Notebook: nanobody designs against the bacterial ribonuclease P protein

A lone phenylalanine stood out on the chosen site, a flat aromatic ring on helices otherwise rich in acidic and basic side chains. The target was the protein component of bacterial ribonuclease P, which helps the enzyme's RNA subunit process precursor tRNAs. The binder was a nanobody, whose three loops, CDR1 to CDR3, usually make most of the contacts. Each step tried one or two mutations on the current lead, the best design so far. Both structures and outcomes were computed, with binding judged from the modelled complexes; nothing was measured.

Target sequence: MPVLQTRKEFLRVQGHGRKFRGKHLLLLIANGPNRIGLTVSRKVGNAVIRNRVRRRLREILRTHPDLLCSGYDHVVVALPSAAGAEYFTMTEELTCLLERARDWVSHKRSSSD
Starting nanobody: QVQLVESGGGLVQAGDSLRLSCAASGRTSSSYTMGWFRQALGKEREFVAVINWSGGSTYYTDSVKGRFTISRDNAKNTVYLQMNSLKPEDTAVYYCARLVRLGPSYDPENLRPLYWGQGTQVTVSS

Here is the predicted structure of the unmutated complex.
């Protein structure tokens, strides 16, 4: 999966992107060349805990490529409560946010086109 | 807590139709994947159909393809199973389930049930 590489790329998506909020995760999408970014809040925990959360999110995205919106960059933000979330809870929430984003994109294309 | 409640089961003759409903018994605004399973007497519970949150993706077990249709109405928080051309082999308790997809497709091997309904009996007499 192509990744966002610079702070400027992350900030553009986070500053101008459409937001989809969950209990543990925030998803932001903006027009772009299908790049992925992950941000894990320092309040989630120490580096070990944050890296575990990052690995879980990466795996969910890798195993659900059909849920990503073509023509959009995606940033997933893990909120502090993500530290205590079960893997299946994280999977359900992230796939839910991705599906909401797909629905939003679909309606935007229908009404704009 | 959200609970799943099935309705619409009953006794019918072969060739008849039934529509099952699965309603969330509480307020929910979450997007989620839903499915139907069935369990005939003396058999293991088996997958029947799945639908994603928007209704845009569905998958059916082979024995019901072309006869059963899964659909949803998110305004009512309800999922339906339209069962046409019923056969005695369709006799079972039908369960709805909230599912999480863990893999790249809606094939049953990628689906994990999180919550189950209580079930509704469907009996098809010949």
């Amino acid at each position: 999966m192509p990744v966002l590489q610079t702070r400027k790329e992350f900030l553009r998506v986070q500053g101008h992107g459409r937001k989809f909020r969950g209990k543990h995760l925030l998803l932001l999408i903006a027009n772009g060349p299908n790049r992925i970014g992950l941000t894990v809040s320092r309040k989630v925990g120490n580096a070990v805990i944050r890296n575990r959360v990052r690995r879980r999110l990466r795996e969910i995205l890798r195993t659900h490529p059909d849920l990503l919106c073509s023509g959009y960059d995606h940033v997933v933000v893990a909120l502090p409560s993500a530290a205590g979330a079960e893997y299946f809870t994280m999977t359900e929430e992230l796939t839910c946010l991705l599906e909401r984003a797909r629905d939003w994109v679909s309606h935007k294309r229908s009404s704009s086109d | 807590q959200v609970q799943l409640v099935e309705s619409g089961g009953g006794l019918v003759q072969a060739g008849d139709s039934l529509r099952l409903s699965c309603a969330a018994s509480g307020r929910t605004s979450s997007s989620y994947t839903m499915g139907w399973f069935r369990q005939a007497l003396g058999k293991e519970r088996e997958f029947v159909a799945v639908i994603n949150w928007s209704g845009g993706s569905t998958y059916y077990t082979d024995s019901v393809k072309g006869r059963f249709t899964i659909s949803r109405d998110n305004a009512k928080n309800t999922v339906y199973l339209q069962m046409n051309s019923l056969k005695p082999e369709d006799t079972a308790v039908y369960y709805c389930a909230r599912l999480v997809r863990l893999g790249p497709s809606y094939d049953p091997e990628n689906l994990r049930p999180l919550y189950w309904g209580q079930g509704t009996q469907v009996t098809v007499s010949s």

Residues were numbered sequentially along each chain. The phenylalanine was target F88. Around it lay target T91, E92, C96, E99, R100 and D103, with H64 and D66 nearby.

Step 1. The mutations were Y32->E in CDR1 and R101->Y in CDR3. Computed binding went down sharply, and the starting design stayed the current lead. Y32 had only grazed target E92, while R101 had formed a salt bridge with target D66 and a hydrogen bond from its backbone to target H64. The model gave no trustworthy placement for the new pair. Tyrosine cannot replace arginine's positive charge opposite D66, a likely part of the loss.

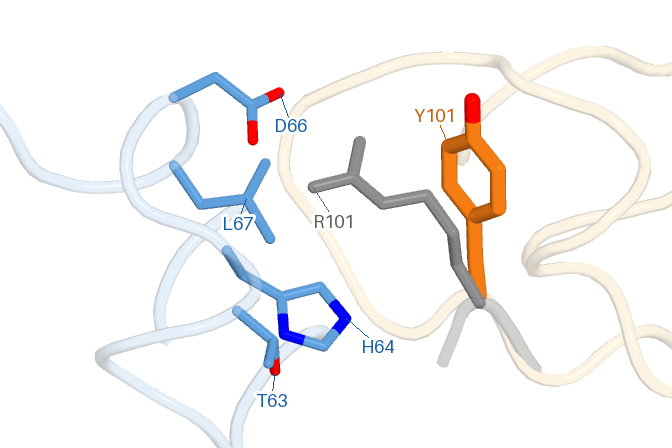
R101->Y beside target T63, H64, D66 and L67, with the old side chain gray, the new one orange and the target's residues blue, the variant being laid onto the earlier pose. Dashes in these pictures mark polar contacts in a single prediction; only those that persist from model to model count as bonds in the text.

Step 2. Two CDR3 mutations came next, R98->A and L102->Y. Computed binding went down, plainly but less steeply, so neither was kept. R98 had paired with target E92, and L102 had rested against target F88 and T91. In the new model the nanobody sat differently and neither position held a steady contact. Alanine has no charge to offer E92, which probably hurt, though the two changes were not separated.

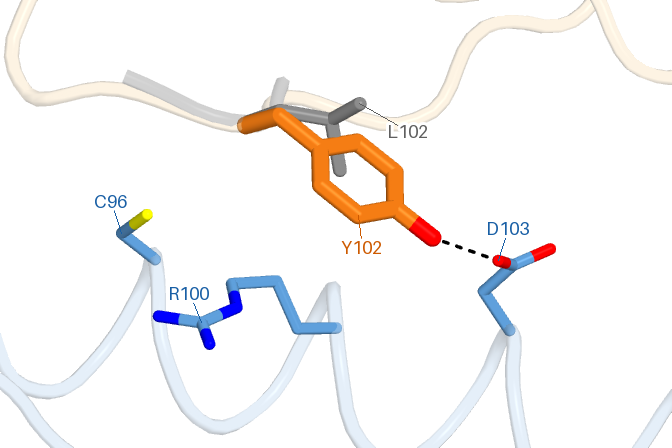
L102->Y near target C96, R100 and D103, with the old binder laid onto the new pose.

Step 3. Y32->L in CDR1 was joined to G103->E in CDR3. The result was a large drop in computed binding, and the lead did not change. Y32 had touched target E92 lightly, and G103 had come just within reach of target T63 and H64. No dependable pose emerged for the double mutant. Glycine has no side chain, so the bulk of glutamate may have been hard to fit there.

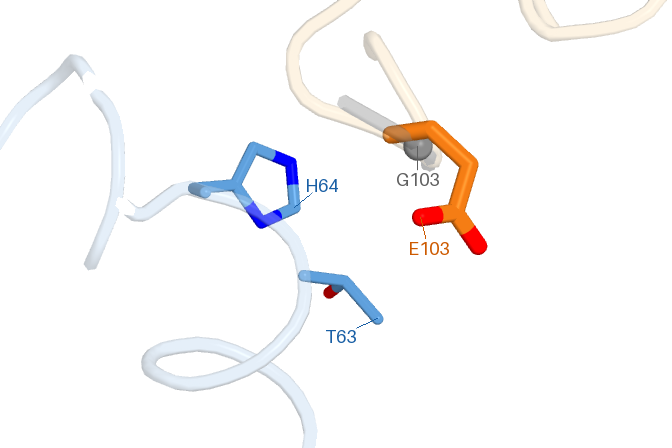
G103->E near target T63 and H64, with the variant laid onto the earlier pose.

Step 4. S31->R in CDR1 was combined with V100->I in CDR3. Down went computed binding, again by a wide margin, and the pair was dropped. S31 had sat against target C96, and V100 against target T91 and E92. The new contacts could not be read with any confidence. A long, charged arginine may suit the spot beside C96 poorly, but the isoleucine could equally have contributed.

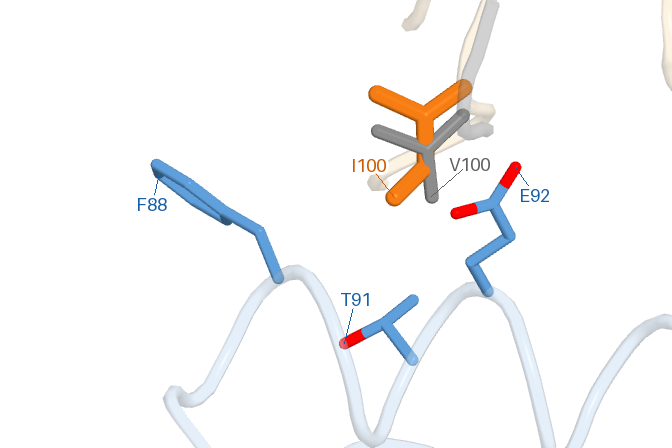
V100->I near target F88, T91 and E92.

Step 5. R112->Y, in CDR3, was tried alone. It sent computed binding far down, so R112 stayed. That arginine had lain against the ring of target F88, and the mutant's placement was too uncertain to interpret. The loss belonged to this one mutation, yet its cause was unclear: tyrosine could also have stacked on an aromatic ring, so the old contact alone did not explain it.

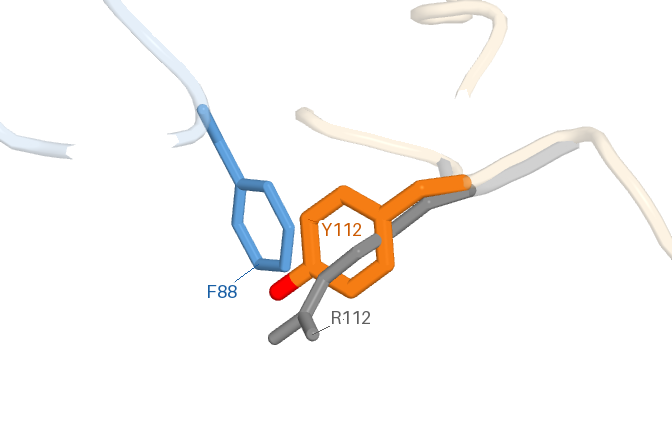
R112->Y near target F88, with the variant laid onto the earlier pose.

Step 6. S31->A in CDR1 was paired with G56->R in CDR2. Computed binding went up, and both mutations were carried forward in a new current lead. At 31, the contact with target C96 became lighter. At 56, where glycine had reached nothing, arginine formed a salt bridge with target D103. L114 in CDR3, itself unchanged, now also rested on target F88. The new charge pairing probably helped, although the alanine's share was not isolated.

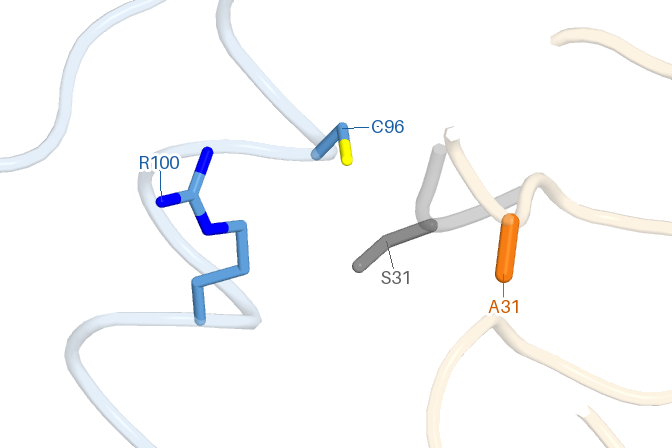
S31->A near target C96 and R100.

Step 7. N52->P in CDR2 and V100->F in CDR3 were added to that lead. Computed binding fell steeply, and the lead stood. N52 had lain against target E99, and V100 against target T91 and E92. With both replaced, the model found no pose worth trusting. Phenylalanine is much larger than valine and may have crowded this spot; proline also removed a polar side chain facing E99.

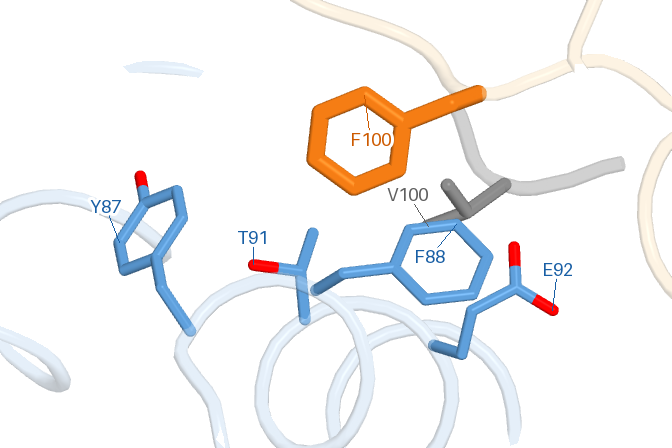
V100->F near target Y87, F88, T91 and E92.

Step 8. Two CDR3 mutations, R101->K and G103->Y, were made together. Computed binding was much reduced, and neither was kept. R101 had held its salt bridge with target D66 and its backbone hydrogen bond to target H64, while also touching target L67. G103 had only skimmed T63 and H64. The predicted pose was unreliable. Since lysine keeps the positive charge, the added bulk at 103 is one plausible cause.

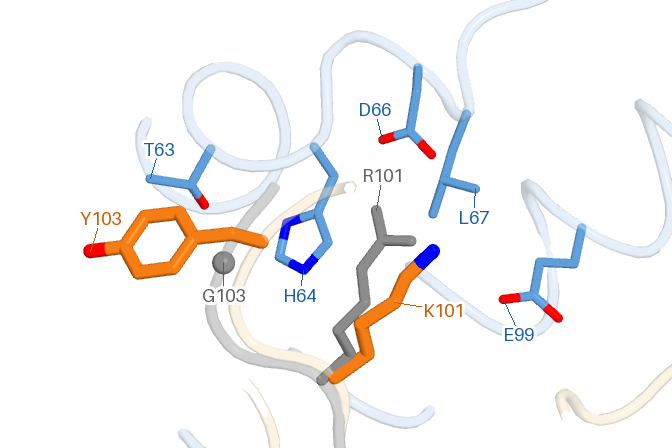
R101->K and G103->Y near target T63, H64, D66, L67 and E99, with the variant laid onto the earlier pose.

Step 9. W53->N in CDR2 accompanied Y106->N in CDR3. This pair cost a great deal of computed binding and was set aside. W53 had spread over target E99, R100 and D103, with a backbone hydrogen bond to E99, and Y106 had hydrogen-bonded to E99 as well. No firm pose remained to compare. Asparagine is far smaller than either aromatic residue, so lost contact surface was a likely factor.

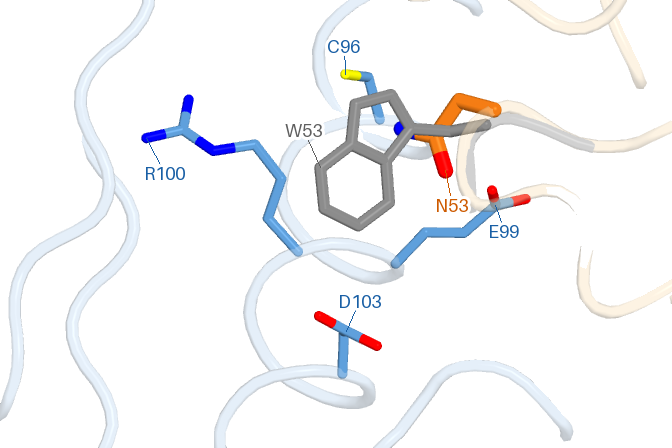
W53->N near target C96, E99, R100 and D103, with the variant laid onto the earlier pose.

Step 10. V100->I returned, this time alone. Computed binding again went far down, and valine was retained. The nanobody shifted in the model: residue 100 left target T91 and E92 and lay against E99 instead. Isoleucine is just as greasy as valine but slightly larger, so a tight fit at this position is a reasonable inference.

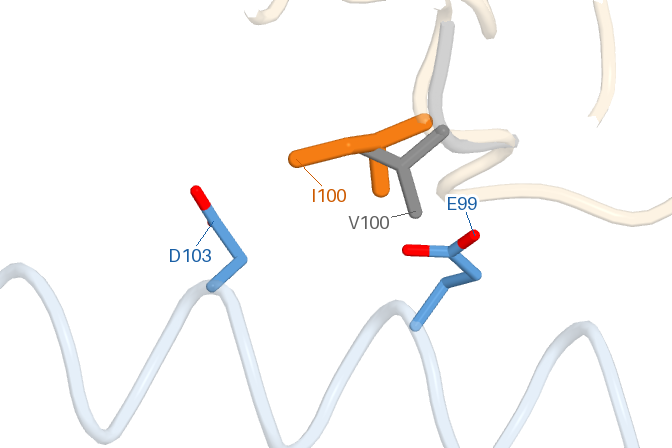
V100->I near target E99 and D103, with the old binder laid onto the new pose.

Step 11. D107->E, in CDR3, was tested by itself. Computed binding held about level, and the lead was left as it was. Neither aspartate nor glutamate made a steady contact with the target. The two share a negative charge and differ little in size, which fits the flat result.

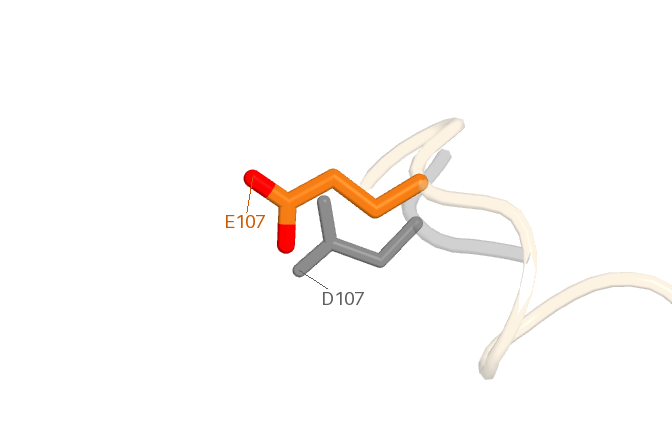
D107->E, with no target residue close enough to be drawn.

Step 12. L114->N was a single mutation in CDR3. Computed binding rose, and asparagine joined the lead. L114 had rested on target F88; N114 kept that contact and added a hydrogen bond to target E92. V100 now reached F88 too. In exchange, W53 let go of target R100, and the salt bridge between R56 and target D103 disappeared. A polar side chain that could serve both F88 and E92 probably outweighed those losses.

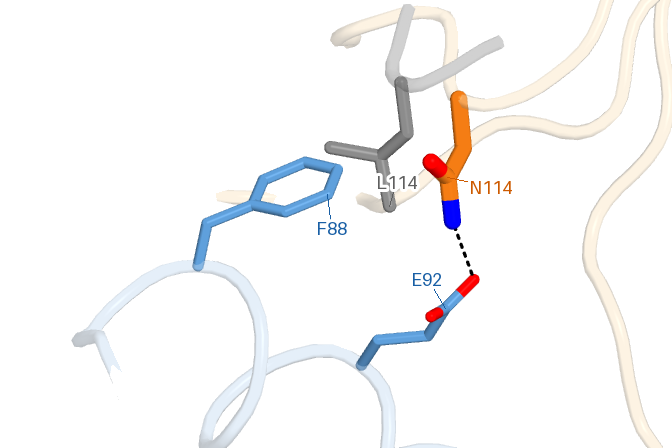
L114->N near target F88 and E92.

Step 13. T28->I in CDR1 was combined with D107->E in CDR3. For this pair computed binding went up, and both entered the current lead. Neither position had a steady target contact before or after, so the interface did not explain the gain. D107->E had changed little on an earlier lead, which points toward T28->I, but that mutation was never tried alone.

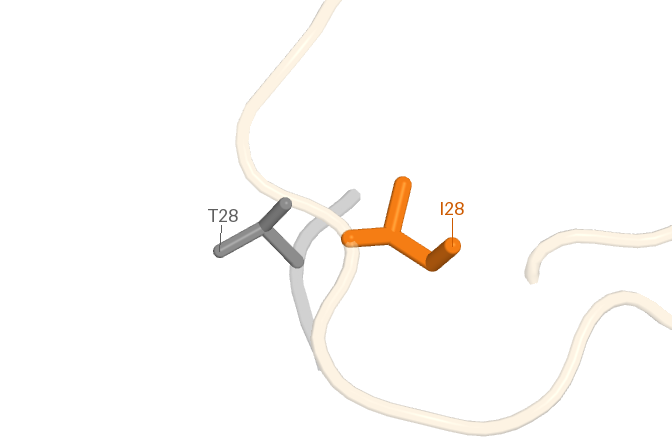
T28->I, with no target residue close enough to be drawn.

Step 14. Two neighbors in CDR1 were changed, A31->L and Y32->R. The outcome was a severe fall in computed binding, and the lead was kept. R32 still lay against target E92 and C96 and even gained a salt bridge with E92. W53 regained target R100, but L31 lost the light contacts A31 had made, and S30 came away from C96. The contacts did not account for so large a loss; leucine's extra bulk at 31 may have played a part.

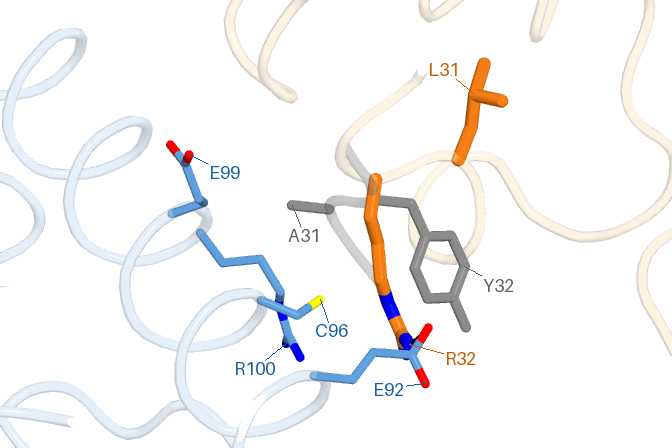
Y32->R and A31->L near target E92, C96, E99 and R100.

Step 15. S29->Q in CDR1 went in with G103->R in CDR3. Computed binding dropped a long way, and neither mutation was adopted. S29 had brushed target R100, and G103 had brushed T63 and H64. In the new model the nanobody had moved, Q29 touched nothing steadily, and R103 only grazed C96. A large side chain in place of glycine may have forced the shift.

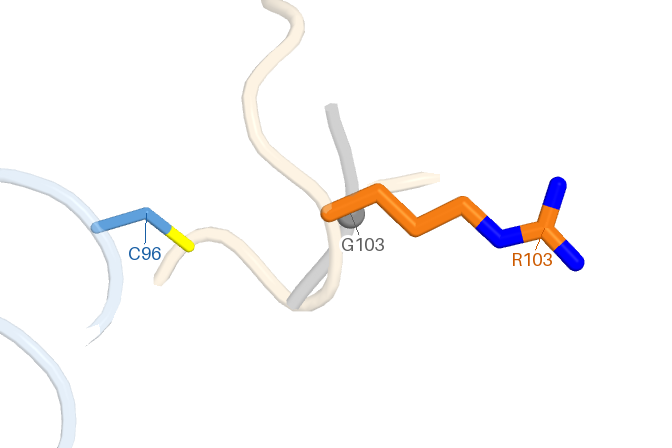
G103->R near target C96, with the old binder laid onto the new pose.

Step 16. R101->S and P113->A, both in CDR3, were tried together. They left computed binding far lower, and the lead held. R101 had still been bridging to target D66, with its backbone bonded to H64, while P113 had only a faint contact with F88. No credible pose came out. Serine is uncharged and short, so it could not have kept the salt bridge.

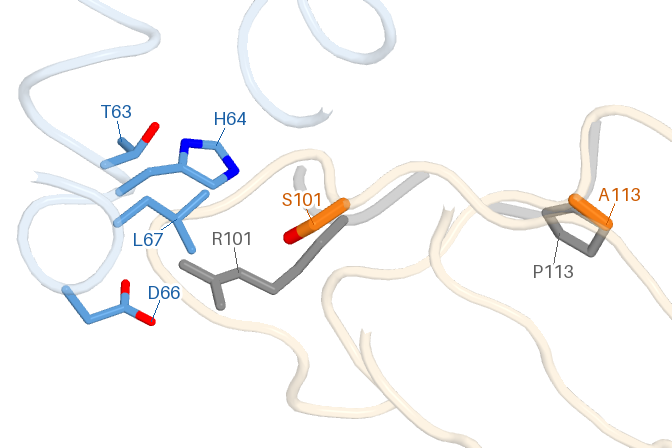
R101->S and P113->A near target T63, H64, D66 and L67, with the variant laid onto the earlier pose.

Step 17. Y32->F in CDR1 was paired with P104->Q in CDR3. Computed binding went sharply down, and both were rejected. Y32 had been lying against target E92 and C96, and P104 had lightly met T63 and D66. The pose changed, leaving F32 with a glancing touch on C96 and Q104 with one on S106. Phenylalanine lacks tyrosine's hydroxyl, whose polarity may matter beside E92, but P104->Q could also have moved the loop.

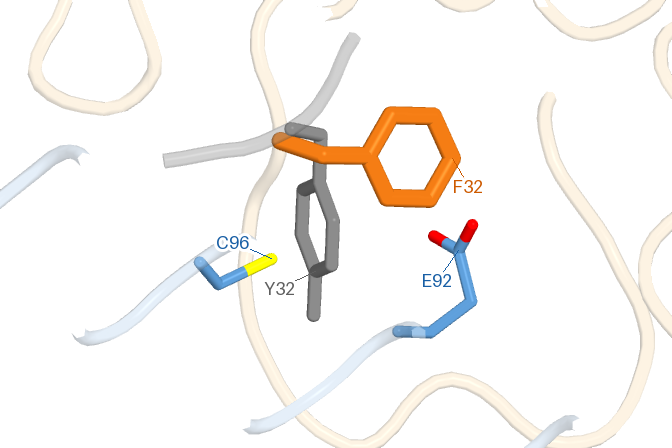
Y32->F near target E92 and C96.

The best design was therefore the lead from step 13, carrying T28->I, S31->A, G56->R, D107->E and L114->N. Its computed binding was far above the start's, with a confident predicted interface.

Final nanobody: QVQLVESGGGLVQAGDSLRLSCAASGRISSAYTMGWFRQALGKEREFVAVINWSGRSTYYTDSVKGRFTISRDNAKNTVYLQMNSLKPEDTAVYYCARLVRLGPSYEPENLRPNYWGQGTQVTVSS

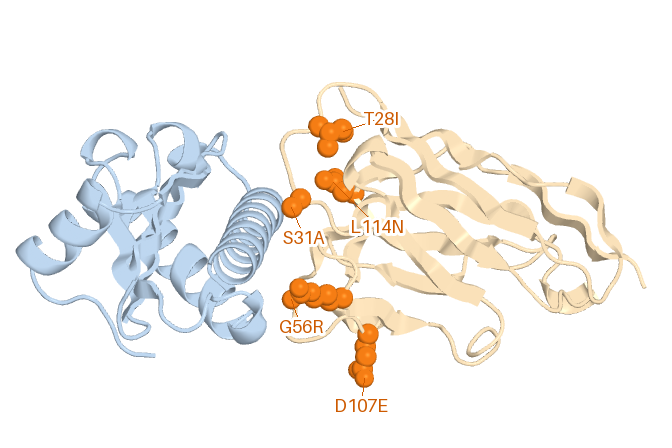
The whole final complex, with the target pale blue, the binder pale orange and the side chains that differ from the start shown as orange spheres.

What did the predictions favor at this site? Around target F88 they favored a close-fitting CDR3: V100, L102 and R112 all rested on the ring, as did N114, which also bonded to E92. Valine at 100 had the firmest support, since isoleucine failed even alone; R112 was also backed by a single test, against tyrosine only.

The target's acidic residues called for positive or polar partners. R98 faced E92 and R101 faced D66, while N52 and Y106 hydrogen-bonded to E99. Replacements there all failed, but always in pairs, so each residue's own weight is uncertain. R56 appeared useful, though its partner moved from D103 to S106 in the final model.

W53 supplied broad contact near E99, and Y32 lay against E92 and C96; both are best kept, with the same caution about paired tests. Small residues looked safest at 31 and 103, where every larger side chain tried came with a large loss. The things to avoid, then, are bulk at those two positions, a larger residue at 100, and loss of positive charge opposite E92 or D66. The gain at step 13 is a reminder that contacts alone do not explain every prediction.